Our target was a DUF1540 domain-containing protein from Lachnospiraceae, possibly just one domain of it: MATLSCDAKNCMHNDAPYCCISHICVGGTKAMTEAETCCDNFKEKGSMAMNSACGQSRPNPMVDIECKACHCVYNENYHCRAEAVNICGPSASVCDETRCATFQAK

The starting binder was this antibody Fv: VH: QVQLQQSGAELARPGASVKLSCKASGYDFTGPHYNWVKQRTGQGLEWIGEIFPEIDDIYYNEKFKGKATLTADKSSSTAYMQLSSLTSEDSAVYFCTRLVAVDGRRGYYFDYWGQGTLVTVSA VL: QAVVTQESALTTSPGETVTLTCRSSTGALRDGTTANWVQEKPDHLFTGLIGGTSIRVPGVPARFSGSLIGDKAALTITGAQTEDEAIYFCALTSRKTTVFGGGTKLTVL

Backbone model:
């Protein structure tokens, strides 16, 4: 579990700065820089999911973070062990335009 | 010594399926990402897909979704590609290659390629 | 899906510097996209040259280098040799996909 902050405002799961879902996966099995990572759970706000289900109760900043970026110092057996994680993608329209800004190469 | 040994040539009829193999030796099979590439006679290369056997992370070229299926068997150090519903357009040489991380450096590169497997689809 | 474009053919002479380019149909390479360069010689002999846009595969001669020039990935051969006559493929790799270019036939006369 880690404190998650995310600025991907165009994601249907975003309730800035929080994420509405309790589990995410950071992608990028070959990532060597943060730009080569992404949030696999990013989904552009679209026709089918434009309701306001996010944020009905108090925000929960604690998220379970699975991580494919095995070259990150915080990656332990494909899970993130960082205390806090930042996902960046303020102009993202696809998951590849997001990144884990907490990524540090080993 | 690092090697990627591919299975032998295939002759198939339209509508059949074939399963190609790519056996790795000389290194830890789970480190690289295995890529499959198609080359038709006199043509360039088409990327089919990639598998990372350590966690079965698989990506396909959209053109080959439904055509190609990638699998890997860690116990035999072998990557596989199955081609289904064969047509004459599938007649080509198919290569496996590995993408590996550079030790202590940033990046991945293709370093070793299999010898290729000729697939011929004829009525 | 993106199309990767390379020069179809280039001619150079021994000792000259030649640059091959690789462009995506979507314009400038996105952050997080890297280029790979692969050499094909007769009988399907493939050799990896460059990965991560600029990182030389171990054992590849120093005359080969990779870079970004404007919107394009580039392979530069500084001091071309007759043995460099081959087909050169660029592959642009993002996290989820790799797209190969059509290849550049390099002739060294």
């Amino acid at each position: 579990m880690a404190t998650l902050s995310c600025d991907a405002k165009n994601c249907m799961h975003n309730d800035a700065p929080y994420c509405c879902i309790s589990h995410i996966c950071v992608g990028g099995t070959k990532a060597m820089t943060e730009a080569e990572t992404c949030c696999d759970n990013f989904k552009e706000k679209g026709s089918m999911a434009m309701n306001s289900a996010c944020g009905q109760s108090r925000p929960n900043p604690m998220v379970d973070i699975e991580c494919k970026a095995c070259h990150c110092v915080y990656n332990e057996n494909y899970h993130c062990r960082a205390e806090a994680v930042n996902i960046c993608g303020p102009s993202a329209s696809v998951c590849d335009e997001t990144r884990c800004a907490t990524f540090q190469a080993k | 010594q690092v090697q990627l040994q591919q299975s032998g040539a295939e002759l198939a009829r339209p509508g059949a399926s074939v399963k190609l193999s790519c056996k790795a030796s000389g290194y830890d099979f789970t480190g690289p990402h295995y890529n499959w590439v198609k080359q038709r006679t006199g043509q360039g290369l088409e990327w089919i897909g990639e598998i990372f056997p350590e966690i079965d992370d698989i990506y396909y070229n959209e053109k080959f979704k439904g055509k190609a299926t990638l699998t890997a068997d860690k116990s035999s150090s072998t990557a596989y590609m199955q081609l289904s519903s064969l047509t004459s357009e599938d007649s080509a040489v198919y290569f496996c290659t590995r993408l590996v991380a550079v030790d202590g450096r940033r990046g991945y590169y293709f370093d070793y390629w299999g010898q290729g497997t000729l697939v011929t689809v004829s009525a | 899906q993106a199309v990767v474009t390379q020069e179809s053919a280039l001619t150079t002479s021994p000792g000259e510097t030649v640059t091959l380019t690789c462009r995506s149909s979507t314009g400038a390479l996105r952050d997080g996209t890297t280029a790979n360069w692969v050499q094909e010689k007769p009988d399907h002999l493939f050799t990896g040259l460059i990965g991560g846009t600029s990182i030389r595969v171990p054992g590849v001669p120093a005359r080969f280098s990779g870079s970004l020039i404007g919107d394009k990935a580039a392979l530069t051969i500084t001091g071309a040799q007759t043995e460099d006559e081959a087909i050169y493929f660029c592959a642009l790799t993002s996290r989820k996909t790799t797209v190969f270019g059509g290849g550049t036939k390099l002739t060294v006369l």

Binder residues carry the prefix HC or LC, for heavy or light chain, and are numbered sequentially along each chain. Residues without a prefix belong to the target.

The site was mostly loops, including Thr29, Lys30, Met32, Lys68, His71 and Tyr78, beside a helical stretch holding Asp96 and Glu97. The heavy chain gathered around Thr29 and Lys30, while the light chain formed salt bridges with Asp96, Glu97 and Arg99.

Every structure and binding outcome here came from computation, with nothing measured at the bench. Each design was compared with its parent, the best sequence up to that point.

## Design 1: HC position 55

So, HC I55V versus the parent: the variant was predicted to bind more weakly. In CDR-H2, HC Ile55 had rested against Lys68 and Tyr78. Valine, a carbon shorter, reached only Tyr78, suggesting that the extra length mattered. The light chain's salt bridges to Glu97 and Arg99 also disappeared, though one to Asp96 was gained.

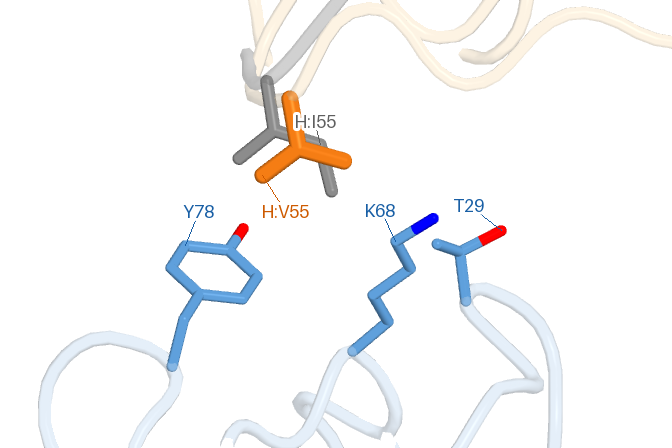
HC I55V beside Thr29, Lys68 and Tyr78, with the old side chain gray, the new one orange and target residues blue. Here and below, any dashes link polar atoms that lie close in one sampled model; the discussion ignores those that don't recur across predictions.

## Design 2: HC positions 33, 52 and 106

Predicted affinity following HC H33D + HC F52H + HC R106N turned out far lower, and the complex could not be placed reliably. HC His33 had hydrogen-bonded to Thr29 and touched Lys30, HC Phe52 had leaned on Thr29, and HC Arg106 on Met32. Disturbing both rings around Thr29 may have been costly, but the replacements were not tested separately.

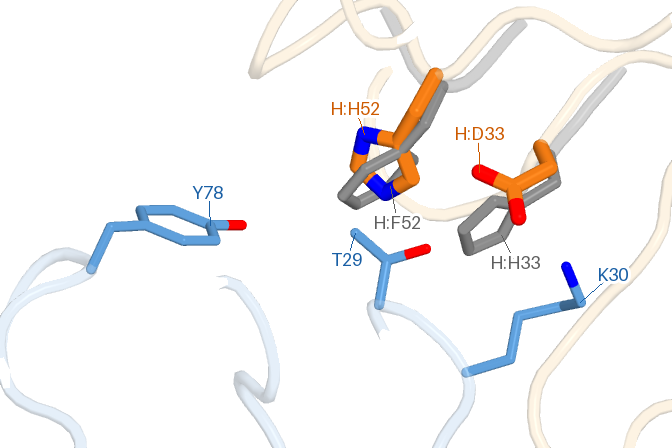
HC H33D + HC F52H laid onto the parent's pose, near Thr29, Lys30 and Tyr78.

## Design 3: HC position 108

Next came HC Y108F, which hurt predicted binding. In CDR-H3, phenylalanine still lay against Lys30 and Met32, but it lost tyrosine's hydrogen bond and packing with His71. LC Arg30 also lost its salt bridge to Glu97, while LC Lys96 gained one to Asp96. The hydroxyl seemed useful as long as a ring sat here.

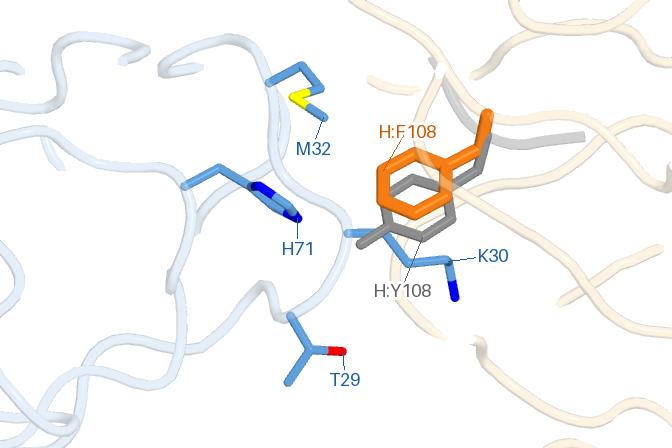
HC Y108F with Thr29, Lys30, Met32 and His71.

## Design 4: HC positions 106 and 108

Introducing HC R106G + HC Y108I raised the predicted affinity, and this became the parent. Glycine gave up most of arginine's contact with Met32, and isoleucine kept Lys30 while letting go of Met32 and His71. Meanwhile HC Glu50 settled against Lys30, HC Phe52 against Cys70 and HC Ala101 against Met32. Less bulk in CDR-H3 may have let these neighbours approach, though neither replacement can take the credit alone.

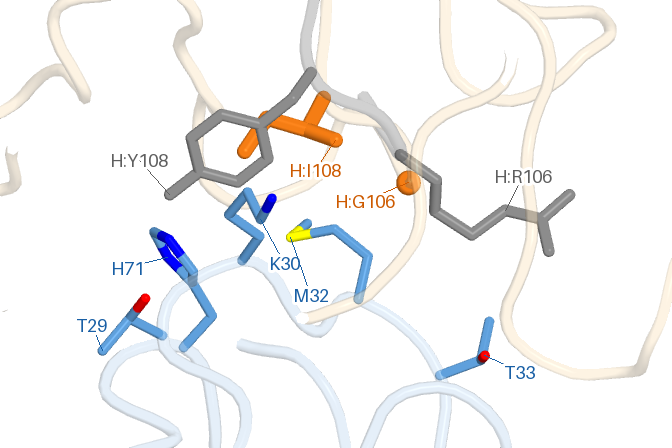
HC R106G + HC Y108I with Thr29, Lys30, Met32 and His71.

## Design 5: HC position 101

For HC A101G versus the parent, the prediction was about the same binding. Alanine's methyl group had touched Met32 and His71, whereas glycine only grazed them. That small contact apparently contributed little, and the parent stayed.

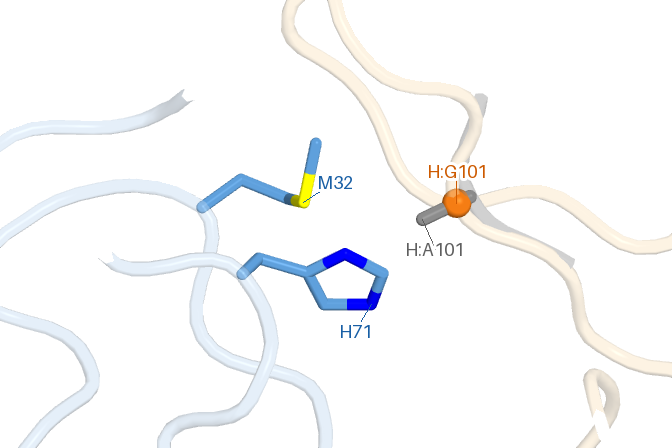
HC A101G with Met32 and His71.

## Design 6: HC position 50

Modelled affinity following HC E50D came out higher, so we carried it forward. Aspartate kept the salt bridge to Lys30 without glutamate's packing against it. HC Asp57 regained contact with Thr29, while backbone hydrogen bonds from LC Ser94 and LC Arg95 to Lys30 were lost. Perhaps the shorter acid held the same charge pair with less crowding.

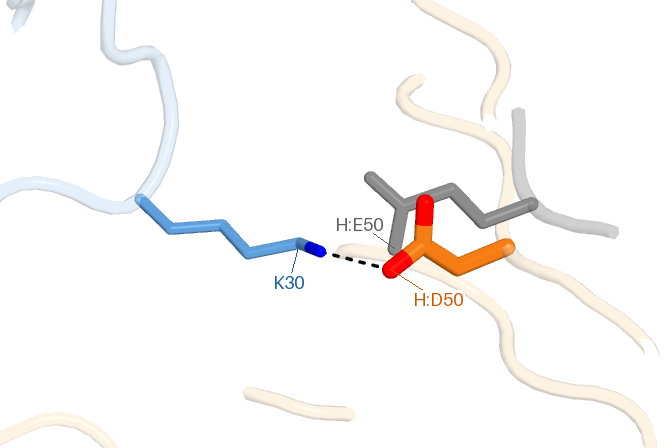
HC E50D with Lys30.

## Design 7: HC position 99

We then came to HC L99R, which badly hurt predicted binding and left no trustworthy arrangement of the complex. HC Leu99, in CDR-H3, had lain against Lys30. Lysine's hydrocarbon stem suits a nonpolar neighbour, and a larger, positively charged arginine would plausibly both crowd and repel it.

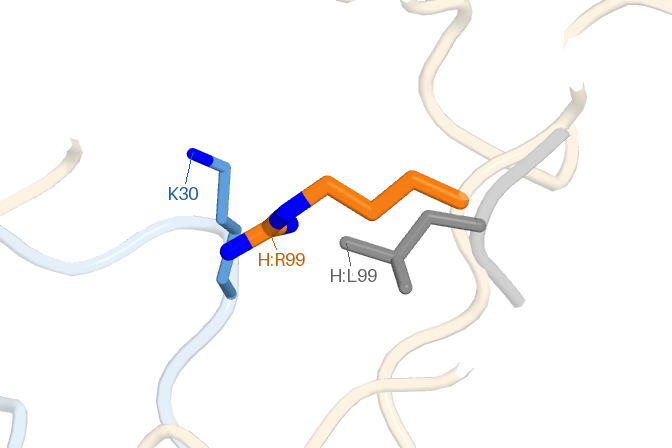
HC L99R laid onto the parent's pose, beside Lys30.

## Design 8: HC position 103

Introducing HC D103E left the expected affinity about where it was. The longer acid kept this CDR-H3 position's contact with Lys106 and added a hydrogen bond to His71, while HC Asp57 bridged to Lys68. These additions brought no evident gain, so the parent stood.

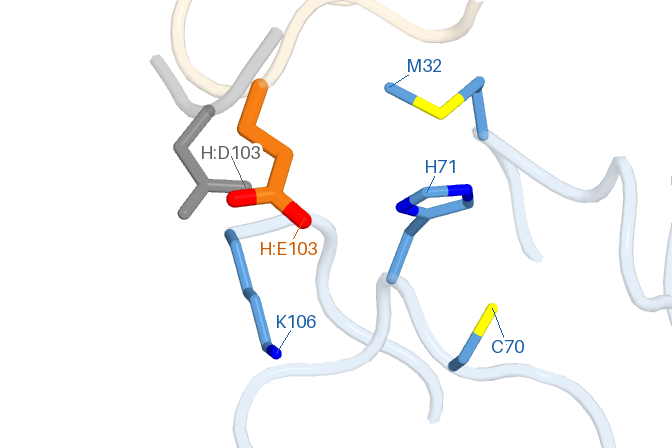
HC D103E with Met32, Cys70, His71 and Lys106.

## Design 9: HC position 107 and LC position 95

So, HC G107L + LC R95S against the parent: predicted binding was far weaker. HC position 107 only skimmed Met32 with either residue. In CDR-L3, LC Arg95 had covered Gly28 and Cys38 and formed a salt bridge with Asp96, whereas serine hardly reached the surface. Leaving that patch bare was a plausible cause, although the leucine may have contributed.

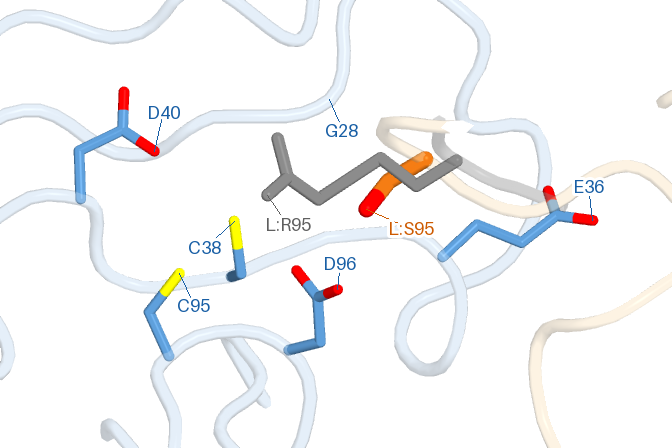
LC R95S with Gly28, Glu36, Cys38 and Asp96.

## Design 10: HC positions 57 and 106, LC position 30

Computed affinity following HC D57V + HC G106L + LC R30K dropped sharply, and the binder's placement became uncertain. Valine could not reproduce the hydrogen bond from HC Asp57 to Thr29. Leucine added bulk near Met32, and lysine replaced an arginine that had hydrogen-bonded to the Asp96 backbone. Their separate effects remained unknown.

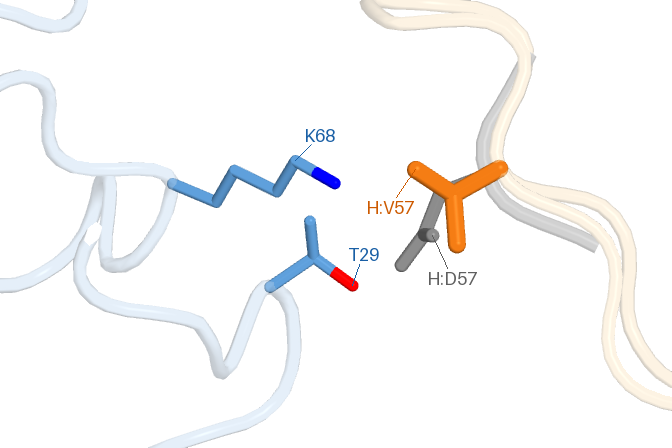
HC D57V laid onto the parent's pose, near Thr29 and Lys68.

## Design 11: LC positions 30 and 32

The pair LC R30E + LC G32A neither helped nor hurt predicted binding appreciably, and was not kept. Glutamate lost arginine's hydrogen bond to the Asp96 backbone and found no lasting partner. Alanine, like glycine, only brushed Ala35 and Glu36. Tolerating a charge reversal suggested that this part of CDR-L1 was peripheral.

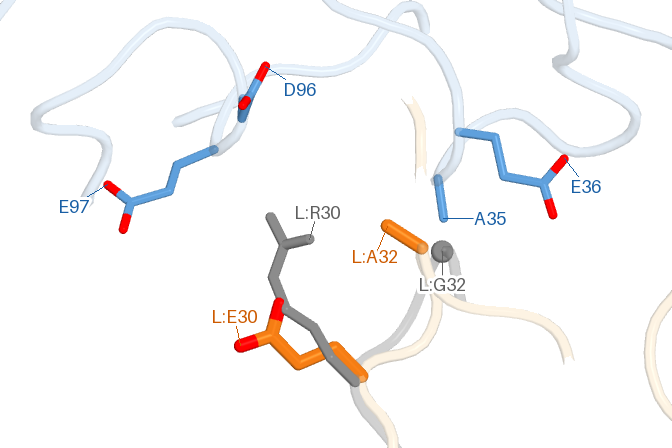
LC R30E + LC G32A with Ala35, Glu36, Asp96 and Glu97.

## Design 12: LC position 31

Introducing LC D31E kept the modelled affinity roughly level, and the parent remained. Both acids touched Ala35 and formed a salt bridge with Arg99, whose long, flexible side chain could presumably accommodate either length.

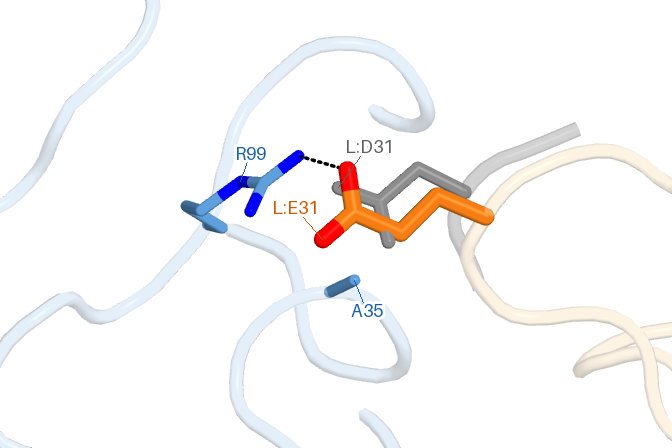
LC D31E with Ala35 and Arg99.

## Design 13: HC position 101

So, HC A101G again, now versus a parent carrying HC Asp50: the two were predicted to bind about equally. Glycine once more loosened the contact with Met32 and His71 at little apparent cost, and alanine stayed.

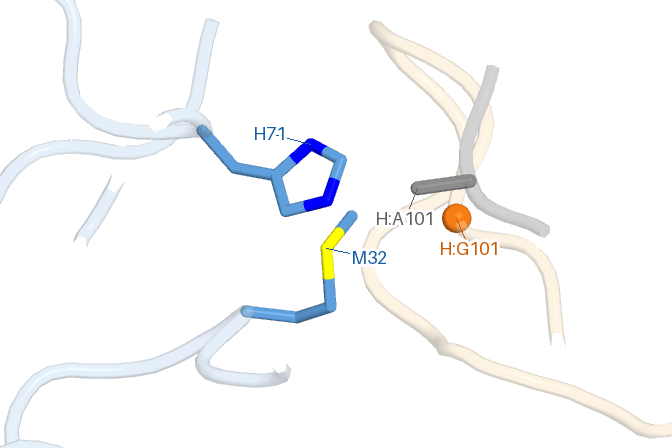
HC A101G beside Met32 and His71.

## Design 14: HC positions 55, 103 and 106

Predicted affinity following HC I55L + HC D103E + HC G106Y was lower. Leucine still met Lys68 and Tyr78, glutamate had no stable contact where aspartate had touched Lys106, and tyrosine reached Ala105. Since HC D103E had been neutral alone, suspicion fell on leucine's different branching or tyrosine's bulk, but the contacts did not settle it.

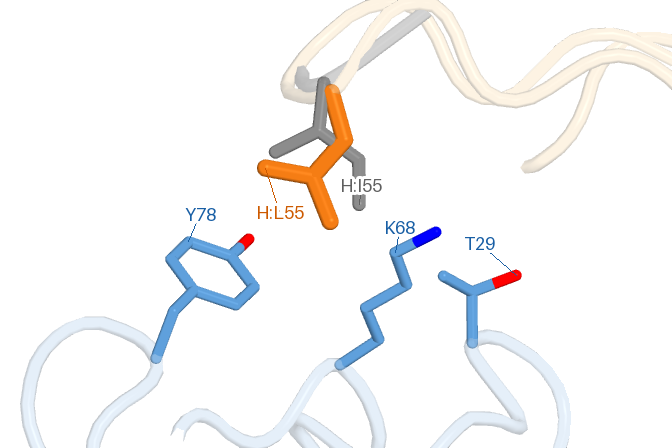
HC I55L with Thr29, Lys68 and Tyr78.

## Design 15: HC position 108 and LC position 95

Next was HC I108Y + LC R95H, which hurt computed binding. The restored tyrosine hydrogen-bonded to His71 and the Thr29 backbone. Histidine lay over Gly27, Gly28 and Cys38 and hydrogen-bonded to the Gly28 backbone, but lacked arginine's salt bridge to Asp96. The contacts of HC Phe52 with Cys70 and HC Ala101 with Met32, both gained in design 4, vanished, as did HC Asp57's hydrogen bond to Thr29. The new bonds may have come at the expense of the surrounding fit.

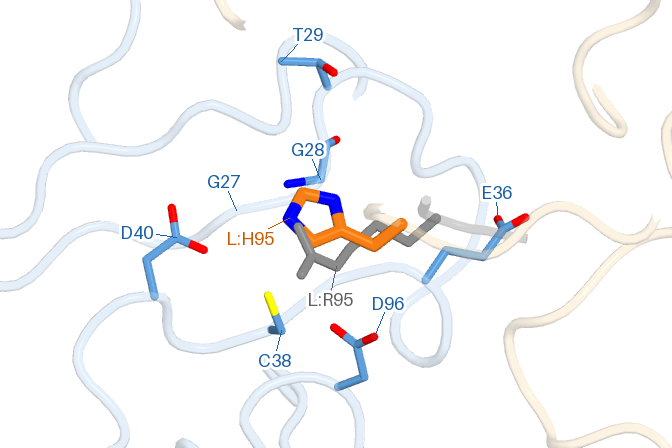
LC R95H with Gly27, Gly28, Cys38 and Asp96.

## Design 16: HC positions 57 and 99, LC position 96

Introducing HC D57A + HC L99P + LC K96E greatly lowered the predicted affinity, and no dependable binding mode emerged. Alanine removed the group that hydrogen-bonded to Thr29, and proline constrained the backbone where leucine had met Lys30. Glutamate put a like charge where LC Lys96 had paired with the target's Asp96. Any of these could have been responsible.

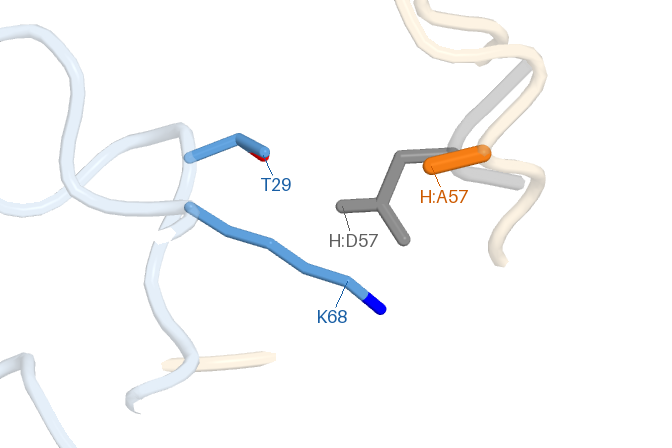
HC D57A laid onto the parent's pose, near Thr29 and Lys68.

## Design 17: HC positions 103 and 107, LC position 95

So, HC D103E + HC G107V + LC R95I versus the parent: the variant was predicted to bind more tightly, and it took over. Glutamate engaged His71 as well as Lys106, and valine, like glycine, scarcely met Met32. Isoleucine gave up arginine's salt bridge but nestled against Glu36, Cys38 and Asp96. HC Asp57 bridged to Lys68, while HC Ala101 and HC Ile108 left Met32. Nonpolar coverage around Cys38 may have helped, but only the combination was shown to improve the prediction.

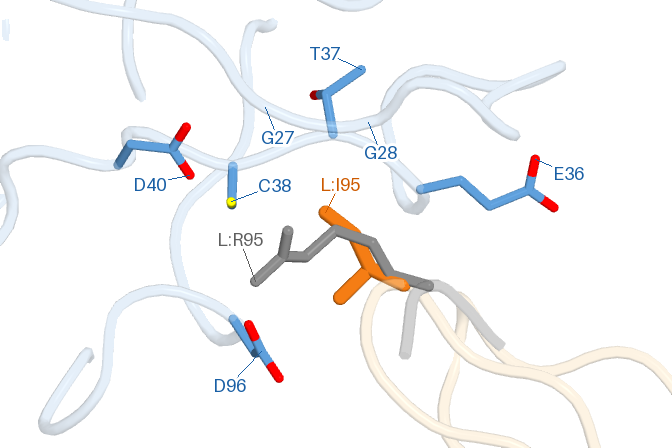
LC R95I with Gly28, Glu36, Cys38 and Asp96.

## What the target wants

Design 17 was the best overall, with a confidently modelled interface and far better predicted binding than the start. It carried HC E50D + HC D103E + HC R106G + HC G107V + HC Y108I + LC R95I: VH: QVQLQQSGAELARPGASVKLSCKASGYDFTGPHYNWVKQRTGQGLEWIGDIFPEIDDIYYNEKFKGKATLTADKSSSTAYMQLSSLTSEDSAVYFCTRLVAVEGRGVIYFDYWGQGTLVTVSA VL: QAVVTQESALTTSPGETVTLTCRSSTGALRDGTTANWVQEKPDHLFTGLIGGTSIRVPGVPARFSGSLIGDKAALTITGAQTEDEAIYFCALTSIKTTVFGGGTKLTVL

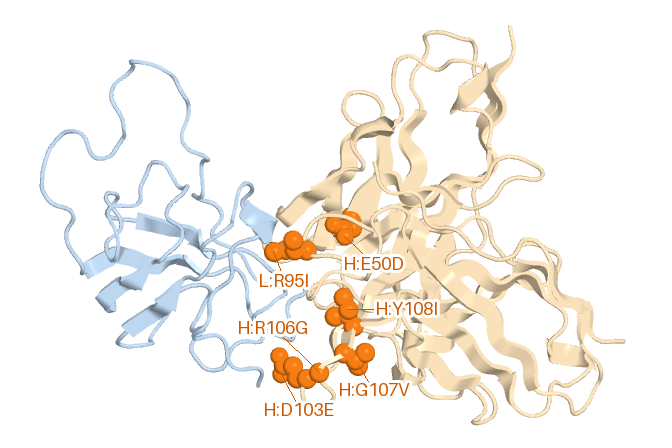
The final complex, with the target pale blue, the binder pale orange and side chains that differ from the start as orange spheres.

The predictions favored an interface centred on Thr29 and Lys30. For Lys30, that meant a short acid at HC 50, with nonpolar leucine at HC 99 and isoleucine at HC 108 alongside. Around Thr29, the best design kept HC His33 and HC Asp57 as hydrogen-bond partners and HC Phe52 as a packing surface, though these were only ever replaced in combinations. Isoleucine at HC 55 was preferred for spanning Lys68 and Tyr78.

On the light chain, the favored arrangement had isoleucine at LC 95 over Cys38, lysine at LC 96 facing the target's Asp96, and either acid at LC 31 facing Arg99. HC 101, HC 103, LC 30 and LC 32 tolerated the replacements tried with little predicted effect.

The predictions argued most directly against arginine at HC 99 beside Lys30, and against shortening HC 55. With less certainty, since the evidence came from combinations, they disfavored bulk at HC 106, serine or histidine at LC 95, and an acid at LC 96.